The target was a DUF5615 family PIN-like protein from Rhodothermales: MRLLVDQNVPRAVVTALREDGHDVTWAQTSHPGDPDDVLLEAAQTDDRVVITFDTDFGTLAFEEGHPASSGIILFRLTLTSPSRVAEIVRDALRSRDDWEGQFSVVDDHQIRMRPLPGT

The starting binder was a nanobody, numbered sequentially along its chain: EVQLVESGGGLVEAGGSLRLSCVASGLTSSNYAMAWFRQVPGQEREFVSHIGWNPFGPYYADSVKGRFTISRDNAKNAMYLQMNELKPDDTAVYYCAAIEPIEDDFLDPKYETFWGQGTQVTVSS

Backbone model:
Amino acid sequence: MRLLVDQNVPRAVVTALREDGHDVTWAQTSHPGDPDDVLLEAAQTDDRVVITFDTDFGTLAFEEGHPASSGIILFRLTLTSPSRVAEIVRDALRSRDDWEGQFSVVDDHQIRMRPLPGT
Amino acid sequence: EVQLVESGGGLVEAGGSLRLSCVASGLTSSNYAMAWFRQVPGQEREFVSHIGWNPFGPYYADSVKGRFTISRDNAKNAMYLQMNELKPDDTAVYYCAAIEPIEDDFLDPKYETFWGQGTQVTVSS
């Protein structure tokens, strides 16, 4: 997949996704210090699904009306070690292919999805 | 009222096997997760294994990976933990947990955790 990974996502996740053949732009290296709305706009422009641990992207998409039709995946993981975070993110992306156009919330227990505006 | 009924604990020799069972009742959602935790007196409760409603997993603590297998039977609201190659370090009270969603906050899901009474597993050397 074509992905934009938020700066707060661990390097181990970025490494794992690249090993699986994903085209990953990492905000830590490509967009240092950029706010979330700039990252979301960049992802839209480059047709990338956003990977994030930050609920602020939900506020941007649903409350503030920022365009987000490329897709957003929010991970909310509390029952797992840092090494397992990378495994879970990798497994989640392999489990389905309908991430585009969705705001998805992946937590320890389930996947929840909601269509983004304009999709 | 949510109730979790655990069974299958006992005394076993090192290298042996046990199968734990947990049957849940009174849950209001079909979308719930189940887990096993264990506790040695004087220590914090330790995660063992988890099985959710997602299409991936289950998950295991590193200390049990490859030896323990979690499974569930949704028709019976039951969860099982197959414990193989048991070691003295596996000796603990094993707790069943059910994790049920309580509010529909899409961005920040909330859960309530229900606990069983625990079942003792003792592995002799």

Every structure and outcome here was computed, and none was measured.

The first candidate, F106V/D108E, brought a large predicted loss. In the binder's CDR3, F106 had rested against the target's F62, F103, V105 and R112 through R114, while binder D108 formed a salt bridge with target R76. Valine may have been too small, or glutamate too long, but the candidate could not be placed reliably on the target.

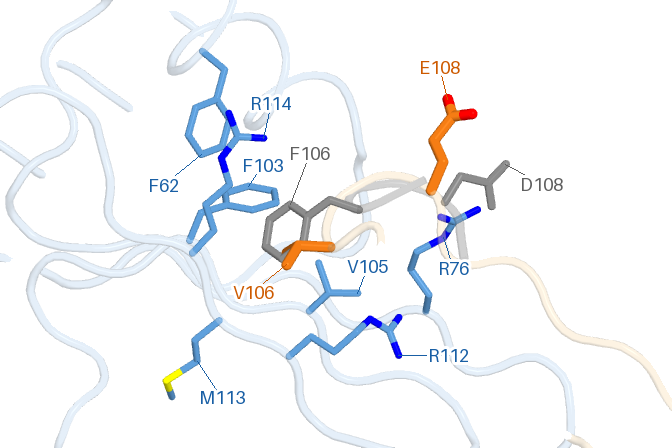
F106V/D108E, with old side chains in gray, new ones in orange, and target residues including R76, F103 and V105 in blue. In every panel, a dashed line is a polar contact in that particular model; the text follows the consensus of the predictions, so the two can differ.

With P55S/F106W/Y111I, the modelled interaction got much weaker than in the starting design. Besides enlarging residue 106, this removed a proline lying against target S95 and I111, and a tyrosine hydrogen-bonded to target D107 and Q110. Isoleucine's side chain could not supply those bonds, though no trustworthy structure emerged to show which change mattered.

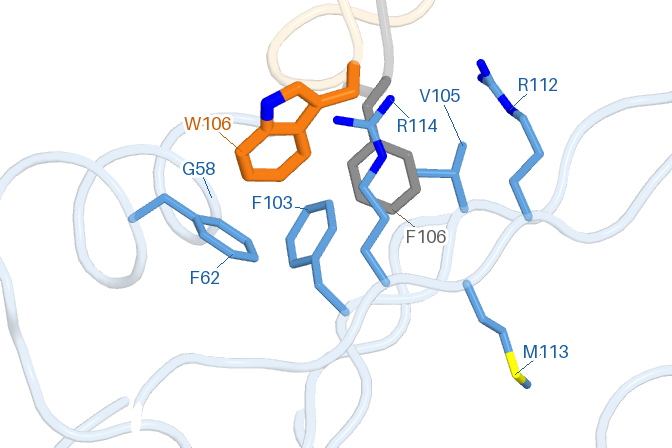
F106W beside the target's F62, F103, V105 and M113.

W53F/P101N was predicted to bind more tightly and became the incumbent, the best design so far. Binder residue 53 lost its backbone hydrogen bond to target H109, and both new residues only grazed that histidine. The binder's H50 and I99 also let go of it, while its N31 gained hydrogen bonds to target H109 and Q110. The benefit may therefore have come indirectly, through rearranged neighbours.

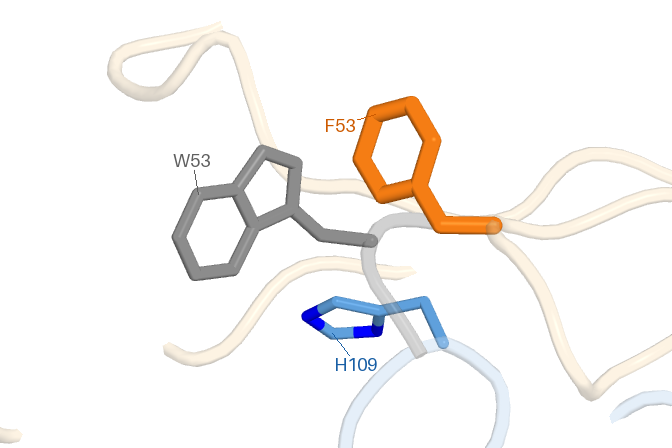
W53F next to the target's H109.

Built on that incumbent, A33V/F56N was far inferior by the score. The binder's small A33 had fitted against target D108 and H109, and its F56 against target A92, V106 and I111. Crowding at the first site and a polar amide at the hydrophobic second were both plausible causes, with no dependable model to decide between them.

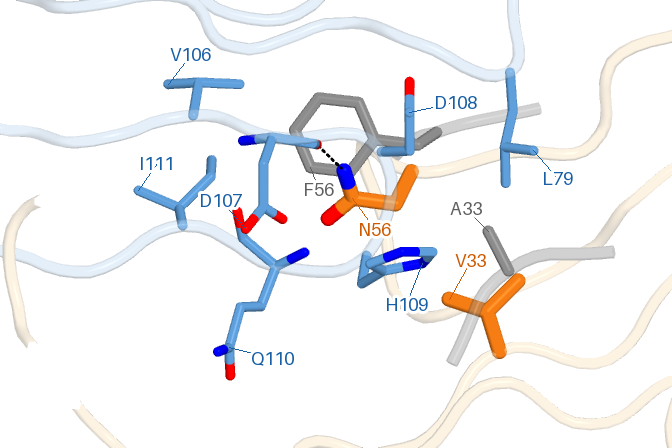
A33V/F56N near the target's V106, D108, H109 and I111.

M34L/D108P was expected to be a much weaker binder. Either residue at binder position 34 scarcely reached target L79. Proline at 108 traded the salt bridge to target R76 for contact with T55, and the neighbouring binder P109 lost its backbone hydrogen bond to that arginine. Consecutive prolines may have constrained the loop unfavorably.

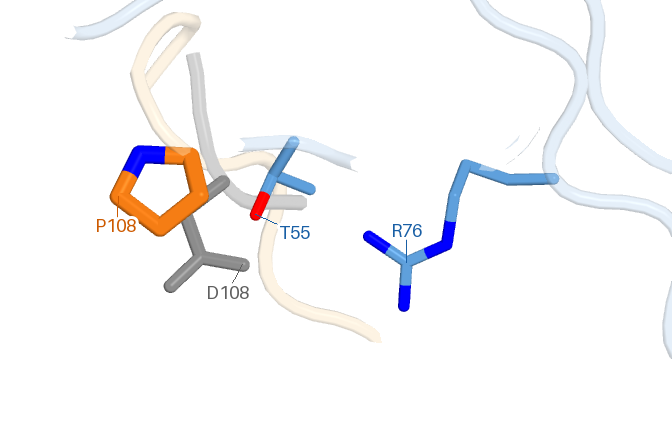
D108P with the target's T55 and R76.

Y32G/F106S gave a predicted loss. Serine formed a hydrogen bond to target R114, but gave up the ring's broad contact around target F103, V105 and M113, probably a poor exchange on a greasy surface. Binder position 32 stayed marginal to the interface, although the adjacent N31 lost its bonds to target H109 and Q110.

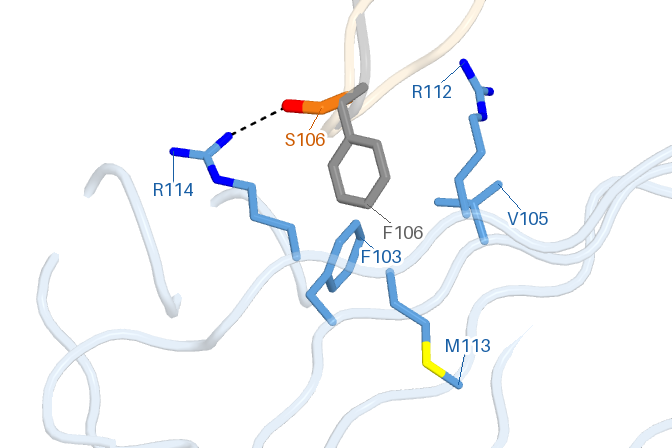
F106S beside the target's F103, V105, M113 and R114.

Y59G/F106Y was predicted to bind far more weakly. Glycine removed a binder tyrosine that had lain along target E87 and I88 and hydrogen-bonded to D91. At binder position 106, tyrosine added a hydroxyl that may have been costly to bury. No credible complex was obtained, so either replacement could have been responsible.

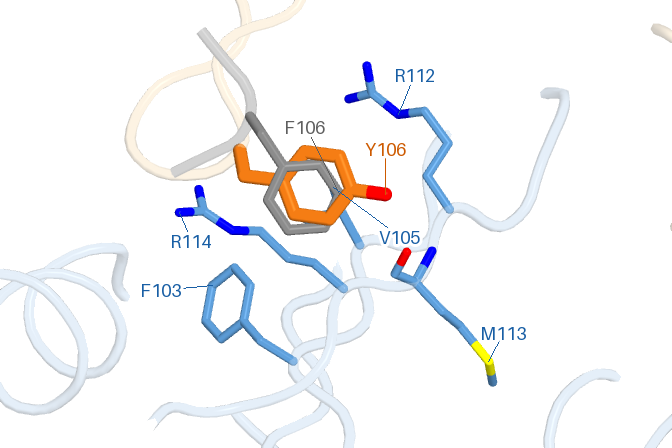
F106Y with the target's F103, V105 and R112 through R114.

Y32S/A98V/L107H left the modelled interaction about as strong as before, and the incumbent stayed. Binder positions 32 and 98 hardly met the target. Histidine at 107 kept leucine's contacts with target G58, F62 and F103 and added a hydrogen bond to E63. However, binder D105 came close to that same glutamate, and repulsion between the acids may have offset the bond.

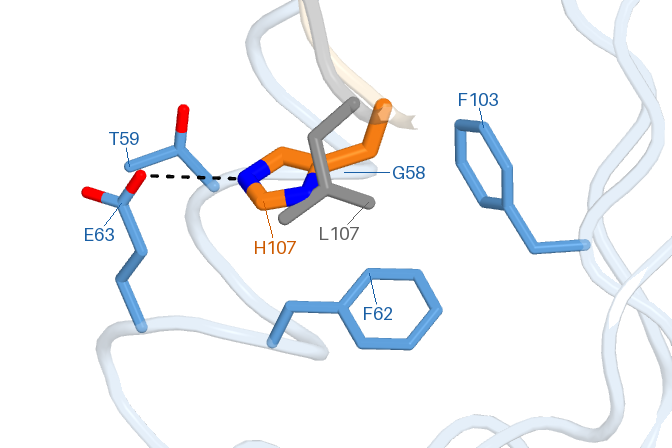
L107H among the target's G58, F62, E63 and F103.

F56R/I99F was roughly level by the score and was not kept. The binder shifted, with arginine leaving target A92 and V106 to bond with the backbone of target D107, and phenylalanine meeting target L79 and H109. Binder H50 and F53 regained hydrogen bonds to that histidine as binder N31 lost its own. One arrangement apparently substituted for another of similar worth.

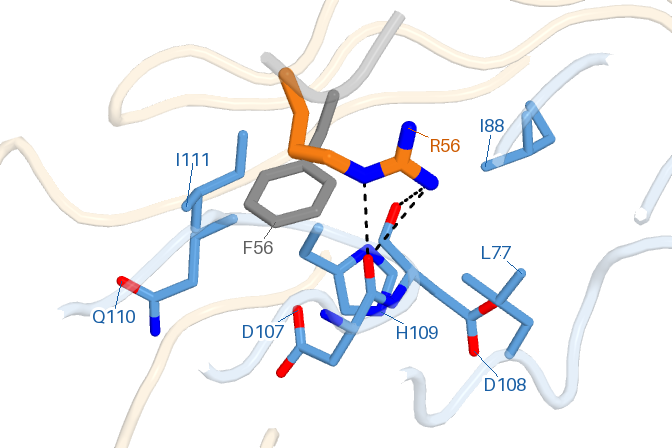
F56R near the target's D107, H109, Q110 and I111, with the old binder laid onto the new pose.

I99V/L107I produced a predicted gain and became the incumbent. The smaller valine kept contact with target L79 and D108 while releasing T78, and binder H50 settled against target D108. Isoleucine at 107 retained target G58, F62 and F103 and also reached E63. Both sites stayed hydrophobic, which suggested an improvement in shape.

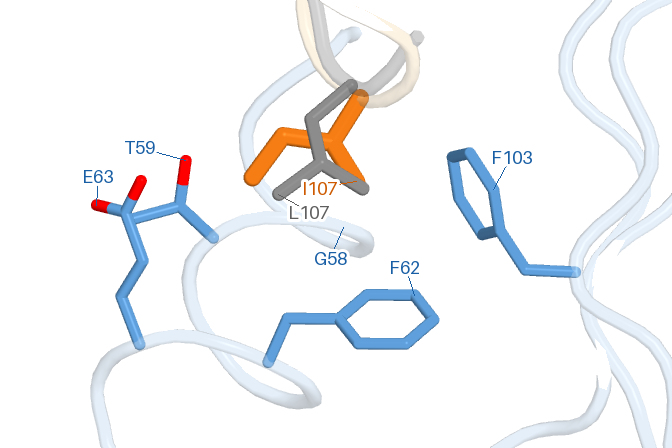
L107I against the target's G58, F62, E63 and F103.

Against this new incumbent, V99I/I107F was expected to be a weaker binder. Isoleucine recovered target T78, phenylalanine touched the same residues as its predecessor, and binder F47 gained contact with target L79. The contacts did not explain the loss, and touching more of the target was evidently no guarantee of improvement.

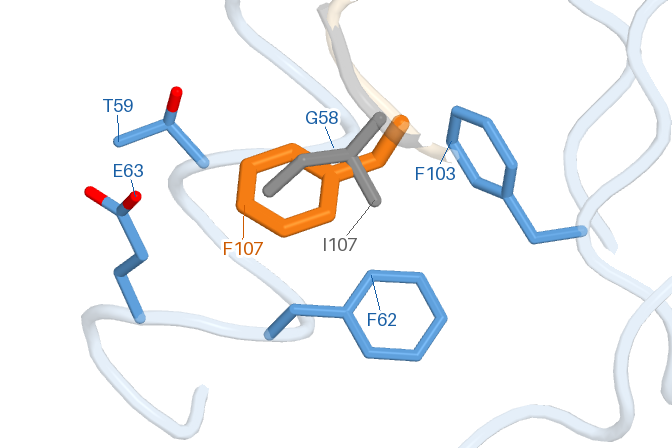
I107F beside the target's G58, F62, E63 and F103.

The modelled interaction got weaker with D104L/D108E. Leucine abolished the salt bridge from binder D104 to target R112. Binder D108 by now lay against target T55, and glutamate kept that contact while adding a hydrogen bond to T59. The missing charge pair was a plausible cause, though the two replacements were not tested apart.

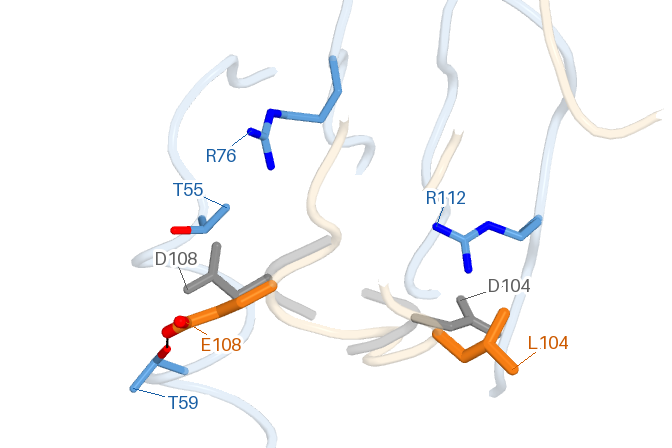
D104L/D108E with the target's T55, T59, R76 and R112.

F56I/F106I/T113R was superior by the score and took over as incumbent. Binder residue 56 moved from target D91, A92 and S95 to the more hydrophobic pairing of A92 and I111. Isoleucine at 106 preserved all the ring's partners, and the new arginine reached the backbone of target T78 with a hydrogen bond, where threonine had made only glancing contact. Elsewhere, binder N101 bonded to target H109, and binder F47 and P109 met target L79 and L74, respectively. No single replacement could be given the credit.

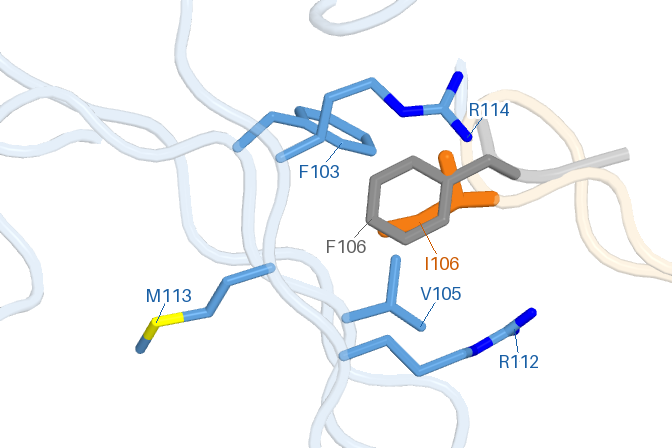
F106I against the target's F103, V105 and R112 through R114.

From there, V99I/D108N led to a predicted loss. Residue 99 of the binder still touched target L79, but asparagine drew away from target T55. The hydrogen bond from binder N101 to target H109 disappeared, as did the salt bridge from binder D104 to target R112. These modest replacements seemed to have disturbed CDR3 beyond their own positions.

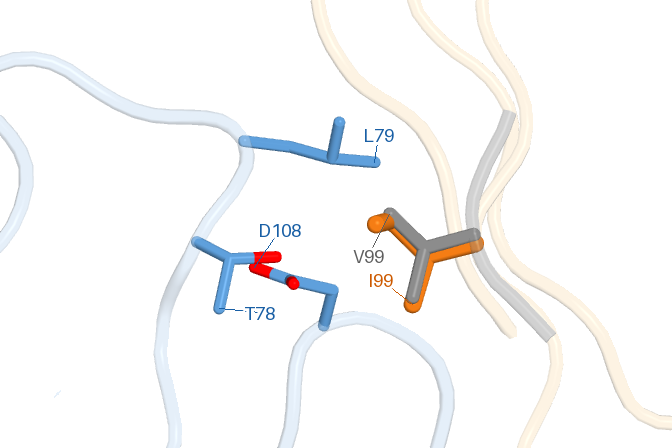
V99I near the target's T78, L79 and D108.

A33K/D108S was predicted to bind much more weakly. Lysine might have looked like a partner for target D108, but alanine already sat close against that residue and H109, probably leaving little room. Serine also shortened the side chain that had met target T55. Without a reliable bound structure, crowding remained an inference.

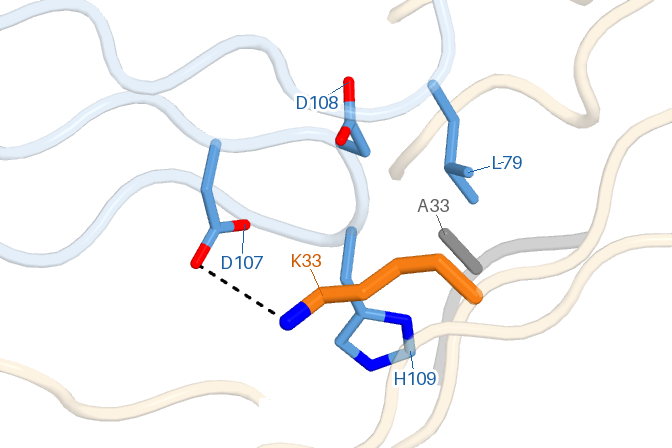
A33K beside the target's L79, D107, D108 and H109.

A large predicted loss followed A33K/V99N, whose position on the target was also uncertain. Asparagine put a polar group where valine had touched target L79. Still, every candidate that enlarged binder A33 had fared very badly, each with a different accompanying replacement, which strengthened the suspicion of a tight space.

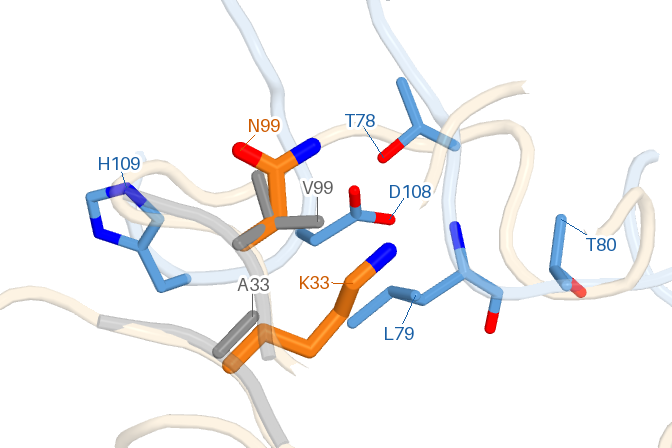
A33K/V99N near the target's L79, D108 and H109, with the candidate laid onto the earlier design's pose.

Y59R/N101S/R113M was inferior by the score. Arginine at 59 made a salt bridge with target D91 but surrendered tyrosine's contact with E87 and I88, and binder Y60 lost its backbone bond to target R84. Serine dropped the hydrogen bonds to target H109 and Q110, while methionine lay against target T78 and L79 without arginine's bond. The new charge pair apparently could not repay all this.

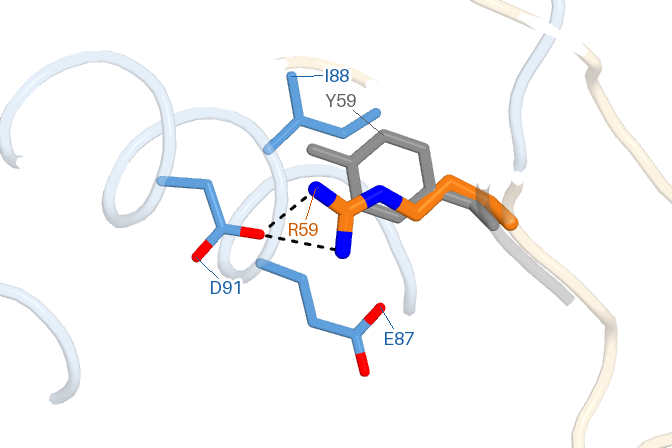
Y59R with the target's E87, I88 and D91.

With I106F/I107L, the modelled interaction got far weaker. The two isoleucines had covered the target around F103 and V105 and around G58 and F62, and the candidate had no convincing placement. Yet both replacements merely restored starting residues. The contacts offered no explanation, though the loop's preferences may have changed as other replacements accumulated.

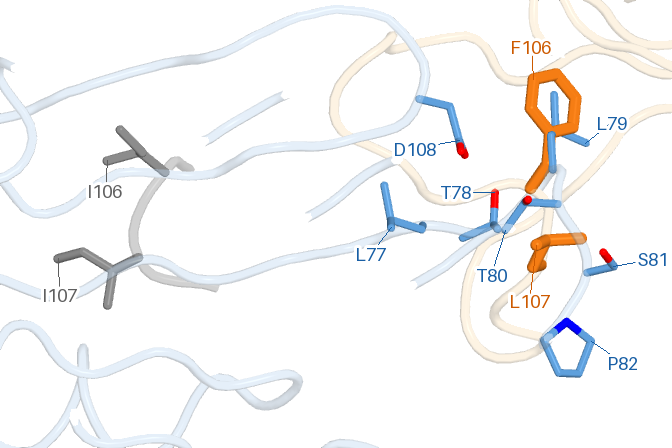
I106F/I107L, with the candidate laid onto the earlier design's pose and the target's L77 through P82 and D108 drawn.

The best design overall carried W53F/F56I/I99V/P101N/F106I/L107I/T113R and was expected to be a much stronger binder than the start, with a confidently modelled interface: EVQLVESGGGLVEAGGSLRLSCVASGLTSSNYAMAWFRQVPGQEREFVSHIGFNPIGPYYADSVKGRFTISRDNAKNAMYLQMNELKPDDTAVYYCAAVENIEDDIIDPKYERFWGQGTQVTVSS

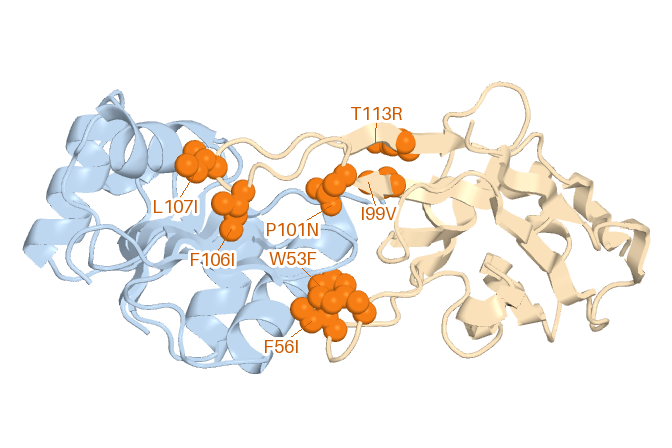
The whole final complex, with the target in pale blue, the binder in pale orange and side chains that differ from the start as orange spheres.

For this target, the predictions favored medium-sized, branched hydrophobic side chains: binder I106 on the target's F103, V105 and M113, binder I107 on its G58 and F62, and binder I56 on its A92 and I111. Target L79 was surrounded by the binder's A35, F37, F47, H50 and V99, while the target loop around D108 and H109 accommodated the binder's small A33 and aromatic F53.

Around that packing, the favored design held specific polar partners. Binder D104 and D62 paired with target R112 and R84, respectively. Hydrogen bonds ran from binder N31 and N101 to target H109 and Q110, from binder Y59 to target D91, from binder Y111 to target D107, and from binder R113 to the backbone of target T78.

On the binder, the predictions argued against enlarging A33, removing the ring at 59 or the charge at 104, returning to isoleucine at 99, or putting a small, polar or very bulky residue at 106. They also favored leaving binder D108 alone, since every candidate that replaced it lost ground. Because replacements always came in groups, each of these preferences remained an inference from combinations.